Researcher: The target is a DUF2513 domain-containing protein from Weissella, possibly just one domain of it: MKLLEDNVRSVLLDMEDHMKLHEDWQNRDLMDASERTKINIDDYVYTIDNLLDGGYILGKRLGTMGDGDIYMIKSLSFSGHQFLDTVRSPEIWRQTKNVTSKVGSVTVEILSQVATNIISKQLGLN

The starting design is a 66-residue minibinder: SPGRRPRLAIYDLESGEYVGVPDSVDWSKYWDEIQRKIEENPDEPSSLIVEDDDGRRYEVIILWED

Modelled complex:
């Protein structure tokens, strides 16, 4: 399963727009979000797993004997908000993907580092 | 780290069929109890009954996988 860059950004934007204060998302909320974002459920869950593992969203996961886990997603983390702010601009995002398209597989951390470097260069902070 | 991991198996209590993760259960009601059973019974099977919004009951079996 390959992590898709656009799914990372789309999942976080959708969470920002729809997740309410003091309202955890469970599996049923992830299904709704998968439909809303037009990301199939397998890719959606894979994206969630990468965001949890990277600390970009806060939540818990319990394994099952089947193919799915039980999720309890609390919020975007501080790092998740920072990442989203760096890639919110479609222009910054396009430039980020242009840089990362040269590698075979990317992580959320690589996306974050590349986007931050692009912003720093545009602001002259080198 | 890969050690022994708890894994849940969820069955419809009436039919005995495996159901995956039923969307009708509010898992926030049971999360703390599940975590407590995991912590208090490491490497040992345990179980609980959960109920969805419609009154349908499920058995949640906590198993340990190497």
């Amino acid at each position: 399963m390959k992590l898709l860059e656009d799914n990372v950004r789309s999942v976080l934007l959708d969470m920002e727009d729809h997740m309410k204060l003091h309202e955890d998302w469970q599996n049923r909320d992830l299904m709704d979000a998968s439909e809303r974002t037009k990301i199939n459920i397998d890719d959606y869950v894979y994206t969630i797993d990468n965001l949890l593992d990277g600390g970009y969203i806060l939540g818990k996961r319990l394994g099952t004997m089947g193919d799915g886990d039980i999720y309890m997603i609390k919020s975007l983390s501080f790092s998740g908000h920072q990442f989203l702010d760096t890639v919110r601009s479609p222009e910054i995002w396009r430039q980020t993907k242009n840089v990362t398209s040269k590698v075979g597989s990317v992580t959320v951390e690589i996306l974050s580092q590349v986007a931050t470097n692009i912003i720093s260069k545009q602001l002259g902070l080198n | 780290s890969p050690g022994r991991r708890p894994r849940l198996a969820i069955y419809d209590l009436e039919s005995g069929e495996y159901v995956g993760v039923p969307d009708s259960v509010d898992w926030s009601k049971y999360w703390d109890e599940i975590q407590r059973k995991i912590e208090e019974n490491p490497d040992e099977p345990s179980s609980l009954i959960v109920e969805d919004d419609d009154g349908r009951r499920y058995e949640v079996i906590i198993l340990w996988e190497d």

Where do they meet?

Modeller: Mainly along target residues 60 to 72, which span two strands and a loop, and at target Gln26 and Arg28. The binder's first strand pairs with the backbone of target Gly63 and Met65, while its first helix and the preceding loop cover target Leu62, Ile70 and Met72. All structures and outcomes here are computed, not measured.

Researcher: What does Leu8Tyr do, in the binder's first strand?

Modeller: Predicted affinity falls sharply. Leu8 packs against target Leu62 and makes the backbone hydrogen bonds to Gly63 and Met65. With tyrosine, no reliable pose emerges, perhaps because the ring is too bulky to let the backbones pair.

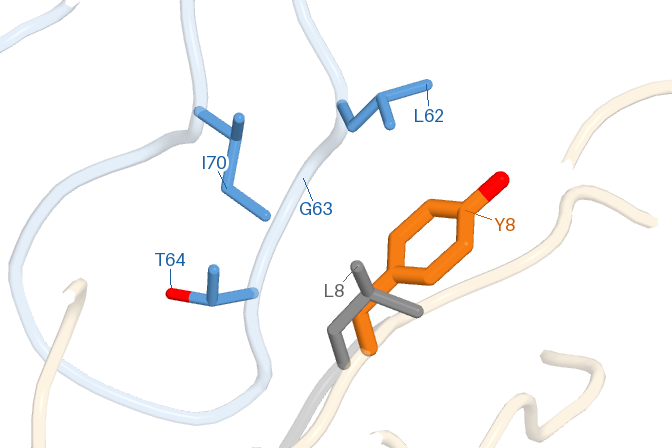
Leu8Tyr near target Leu62, Gly63, Thr64 and Ile70, with the old side chain gray, the new one orange and target residues blue. Here and below, any dashes link polar atoms that lie close in one sampled model; only those that persist from model to model count as bonds in the text.

Researcher: And Gln35Phe in the first helix, with Asp53Arg in a loop?

Modeller: The calculation disfavors the pair. Phe35 lies against target Lys60 and Leu62, where glutamine only grazed Leu62. But Arg53 replaces a negative charge near target Arg28 with a positive one, and repulsion may outweigh the added packing.

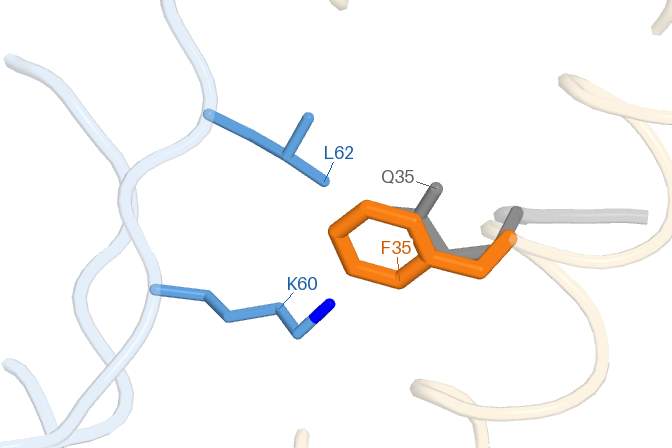
Gln35Phe with target Lys60 and Leu62.

Researcher: What about Val21Phe and Val25Tyr, both in the loop before that helix?

Modeller: They are strongly disfavored. Val21 rests on target Ile70, and Val25 brushes Gln26 and Arg28. The mutant has no dependable pose, so crowding by either ring is only a guess.

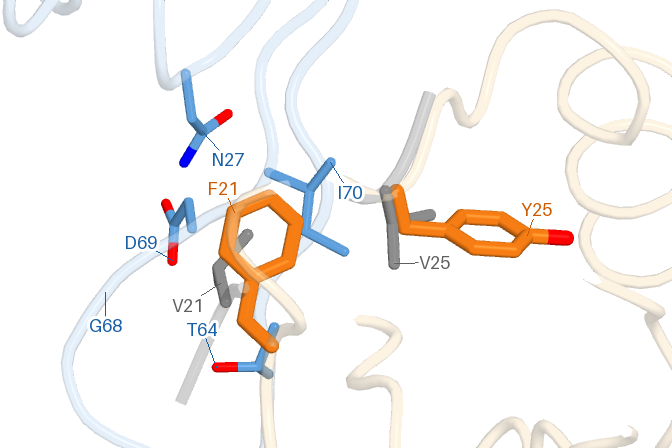
Val21Phe and Val25Tyr, with target Asn27, Thr64 and Gly68 to Ile70.

Researcher: How does Ile10Val, in the first strand, fare?

Modeller: Predicted affinity falls. Ile10 just reaches target Ile70, whereas valine, one carbon smaller, makes no lasting contact. Even this marginal hydrophobic touch seems useful.

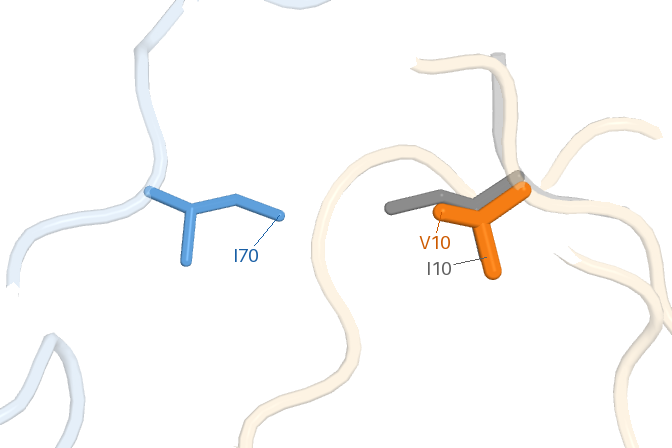
Ile10Val with target Ile70.

Researcher: What happens with Val21His and Asp53Tyr?

Modeller: This design is disfavored. His21 keeps target Ile70 and adds Gly68, and Tyr53 packs against and hydrogen-bonds to target Arg28. However, binder Trp31 loses Ile70. That loss, or removing the negative charge at 53, could outweigh the gains.

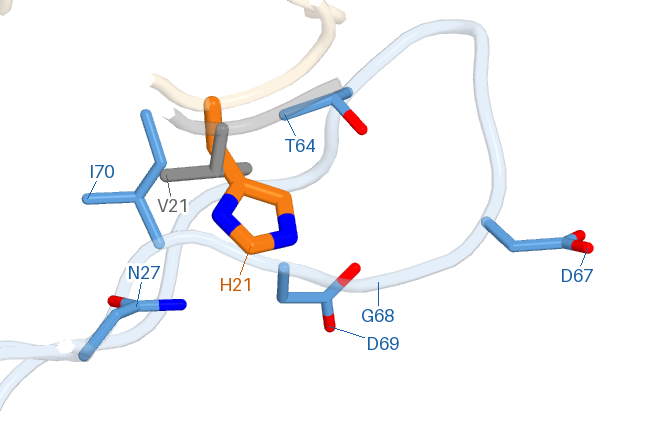
Val21His with target Asn27, Thr64 and Asp67 to Ile70.

Researcher: And Trp27Phe with Gln35Arg, in the first helix?

Modeller: There is a large fall in predicted affinity. Phe27 retains tryptophan's packing on target Ile70 and its backbone hydrogen bond to Gln26, while Arg35 loses the light touch on Leu62. Elsewhere, binder Ile38 gains Leu62 and Trp31 loses Ile70. The helix may sit differently, but these modest changes hardly explain so large a drop.

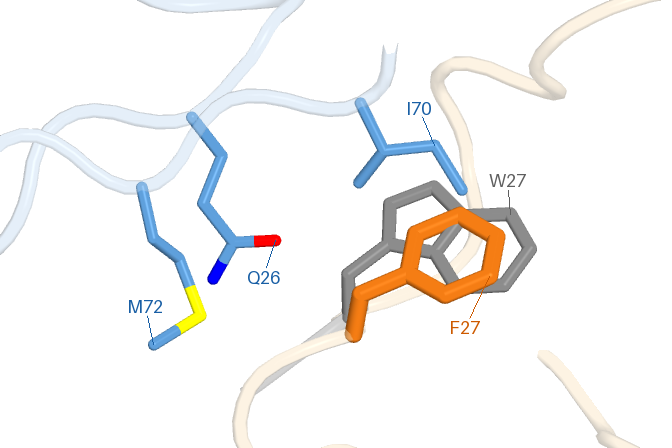
Trp27Phe with target Gln26, Ile70 and Met72.

Researcher: What does Ser28Arg do, in the same helix?

Modeller: Predicted affinity rises, and this becomes the baseline. Serine only skims target Gln26 and Met72. Arginine packs against Met72 and Asp24 and hydrogen-bonds to the Asp24 backbone, and binder Ile38 picks up target Leu62. A long side chain with a polar tip apparently bridges a gap serine cannot.

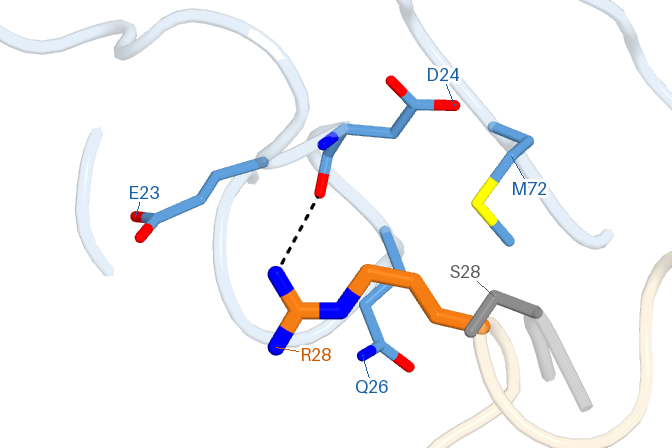
Ser28Arg with target Glu23, Asp24, Gln26 and Met72.

Researcher: From there, how about Ser24Asp in the loop and Ile38Thr in the helix?

Modeller: The calculation disfavors them. Binder Asp24 loses serine's backbone hydrogen bond to target Arg28, and despite its opposite charge scarcely meets that residue. The smaller, more polar Thr38 no longer holds target Leu62. Either loss could be responsible.

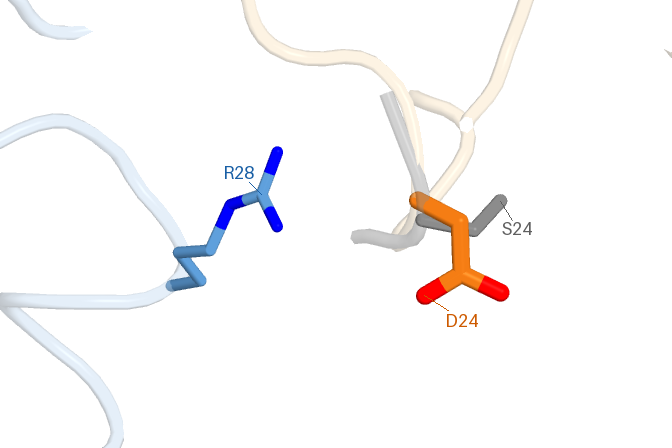
Ser24Asp with target Arg28.

Researcher: And Ala9Arg, in the first strand?

Modeller: Predicted affinity drops. Arginine packs on target Met65 as alanine does, but binder Arg7 loses its hydrogen bond to the Thr64 backbone and binder Tyr18 its packing on Gly66. The longer side chain may nudge this target loop away.

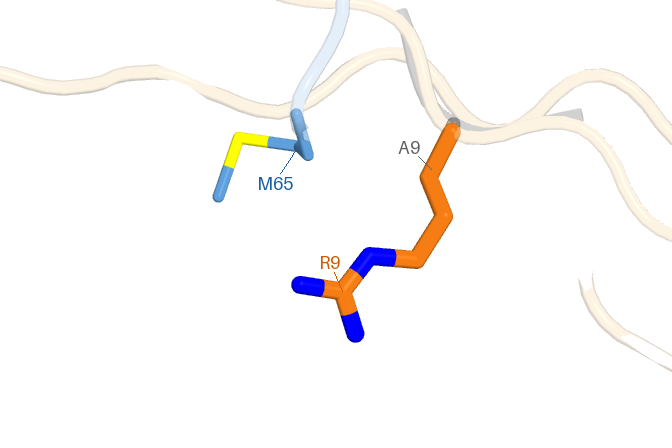
Ala9Arg with target Met65.

Researcher: What about Trp31Ile in the helix, with Pro42Tyr in a loop?

Modeller: The calculation favors the pair, so both join the baseline. The contacts do not explain it. Trp31 covers target Lys60, Leu62, Ile70 and Met72, while Ile31 keeps only Leu62, and position 42 has no steady contact either way. Binder Arg7 also loses its hydrogen bond to Thr64, Ile38 loses Leu62, and Leu63 loses Met65. Neither mutation can be credited alone.

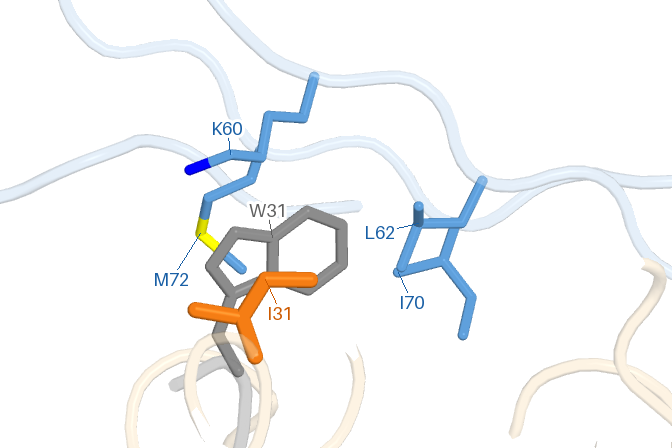
Trp31Ile with target Lys60, Leu62, Ile70 and Met72.

Researcher: How do Val21Tyr and Val25Gln fare?

Modeller: Predicted affinity falls steeply, and no trustworthy pose remains. As with Val21Phe, a large ring replaces the valine on target Ile70, which suggests limited room. But both designs also remove Val25, which could equally be the cause.

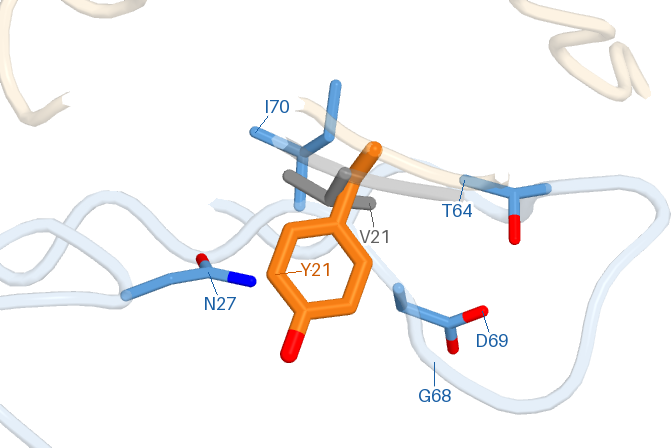
Val21Tyr laid onto the earlier design's pose, with target Asn27, Thr64 and Gly68 to Ile70.

Researcher: And Ile31Asn?

Modeller: It is disfavored. Asparagine trades target Leu62 for Met72, which binder Trp27 also gains, and binder Tyr18 loses its packing on Gly66. Binder Arg28 is no longer close to the like-charged target Arg28, yet that relief does not compensate. A polar amide probably suits this greasy patch poorly.

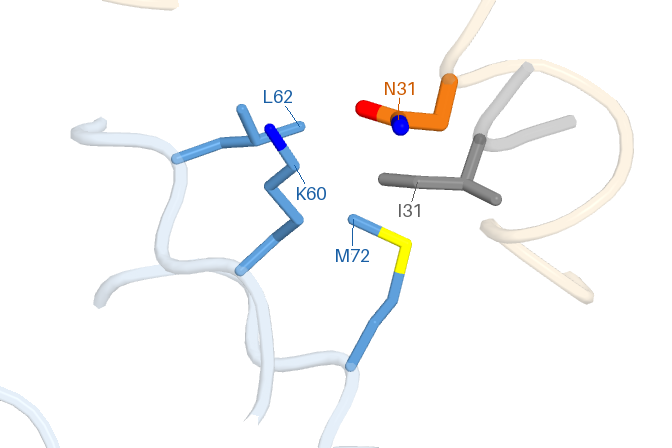
Ile31Asn with target Lys60, Leu62 and Met72.

Researcher: What happens with Asp26Phe, just before the helix, and Arg28Lys?

Modeller: The calculation strongly disfavors them. Lys28 keeps the packing on target Asp24 and Met72 and adds a salt bridge to Asp24. However, Phe26 cannot make aspartate's hydrogen bond to target Gln26, and binder Ala9 loses Met65. The missing hydrogen bond is a plausible cause, though not an isolated one.

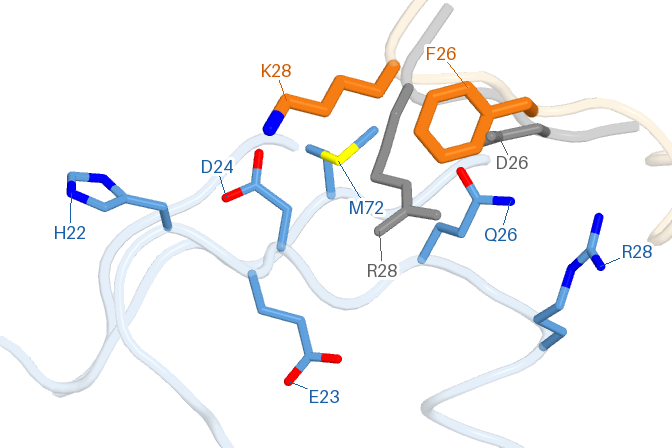
Arg28Lys and Asp26Phe, with target His22 to Asp24, Gln26, Arg28 and Met72.

Researcher: How about Asp23Leu in the loop, with Ser46Val in the third strand?

Modeller: Predicted affinity rises, and both carry forward into the baseline. Leu23 keeps aspartate's packing and backbone hydrogen bond with target Arg28 and extends to Asn27 and Met31. Binder Val21 also gains Asn27, although Tyr18 lets go of Gly66. Position 46 makes no steady contact, so leucine's nonpolar packing on the target helix is the likelier reason, though Val46 could help through the fold.

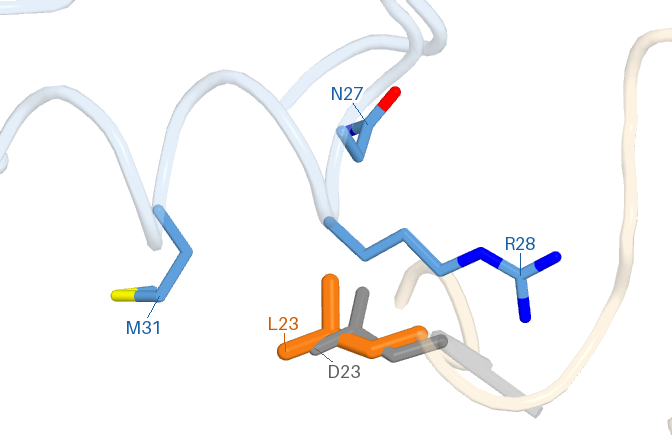
Asp23Leu with target Asn27, Arg28 and Met31.

Researcher: And Asp26Leu with Arg28Asn?

Modeller: They are heavily disfavored, with no credible pose. Leucine's side chain cannot hydrogen-bond to target Gln26, and asparagine may be too short to reach Met72 as arginine does. Both designs lacking Asp26 show large predicted losses, but both also alter binder Arg28.

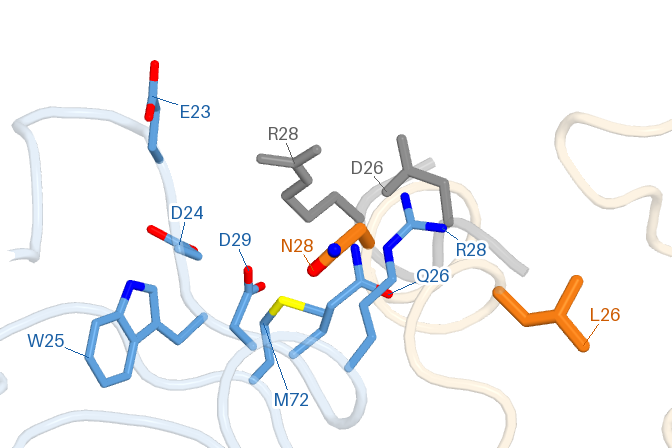
Arg28Asn and Asp26Leu laid onto the earlier design's pose, with target Glu23 to Gln26, Arg28, Asp29 and Met72.

Researcher: What does Ile31Val do?

Modeller: Predicted affinity is essentially unchanged, and the baseline keeps isoleucine. Ile31 now touches both target Leu62 and Met72, while valine retains only Met72. Since asparagine also touches Met72 but is disfavored, nonpolar character seems to matter more here than reaching Leu62.

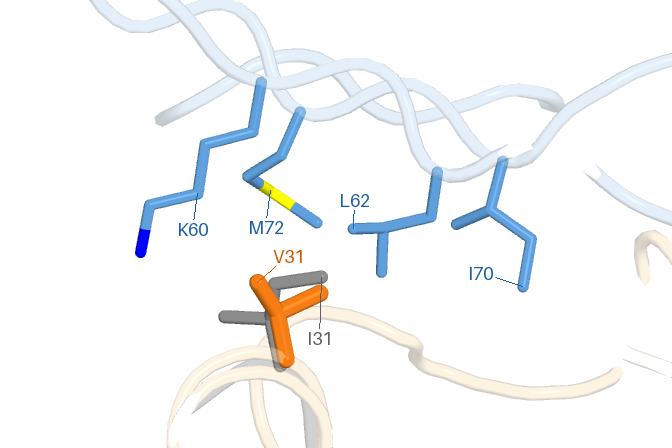
Ile31Val with target Lys60, Leu62, Ile70 and Met72.

Researcher: And Ala9Tyr with Val21Asp?

Modeller: Predicted affinity falls a long way. Tyr9 still packs on target Met65, and Asp21 keeps Asn27 and Ile70 while adding a hydrogen bond to Asn27. The contacts do not show why. Bulk at position 9, or a charge pressed against Ile70, may be costly.

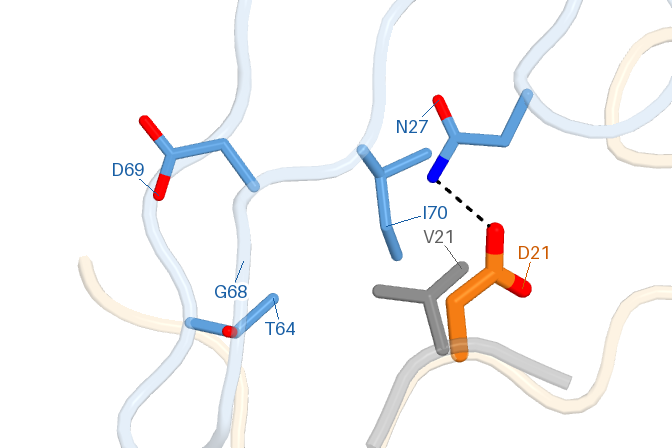
Val21Asp with target Asn27, Thr64 and Gly68 to Ile70.

Researcher: Which design comes out best overall?

Modeller: The one carrying Asp23Leu, Ser28Arg, Trp31Ile, Pro42Tyr and Ser46Val. The calculation favors it strongly over the start and models its interface with confidence. Its sequence is: SPGRRPRLAIYDLESGEYVGVPLSVDWRKYIDEIQRKIEENYDEPVSLIVEDDDGRRYEVIILWED

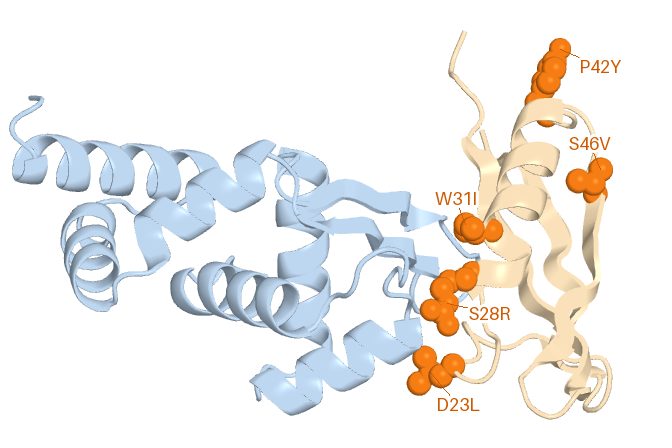
The final complex, with the target pale blue, the binder pale orange and side chains that differ from the start as orange spheres.

Researcher: So what does this target want from a binder?

Modeller: The predictions favor a strand paired with target Gly63 and Met65, with binder Arg7 bonding to the Thr64 backbone, leucine at 8, a small residue at 9 and isoleucine at 10. They also favor a long, polar-tipped arginine at binder 28, lying on target Met72, and a compact hydrophobic residue at 31.

With less certainty, because the mutations come in pairs, they favor binder Leu23 against the target helix, Val21 and Trp27 on target Ile70, Asp26 bonded to target Gln26, and Asp53, which forms a salt bridge with target Arg28 in the final model.

They argue against bulk at binder positions 8 and 9, asparagine at 31, and probably rings or charge at 21 and a positive charge at 53. Added contacts alone do not ensure higher predicted affinity: this site seems to prefer side chains that fit without disturbing their neighbours.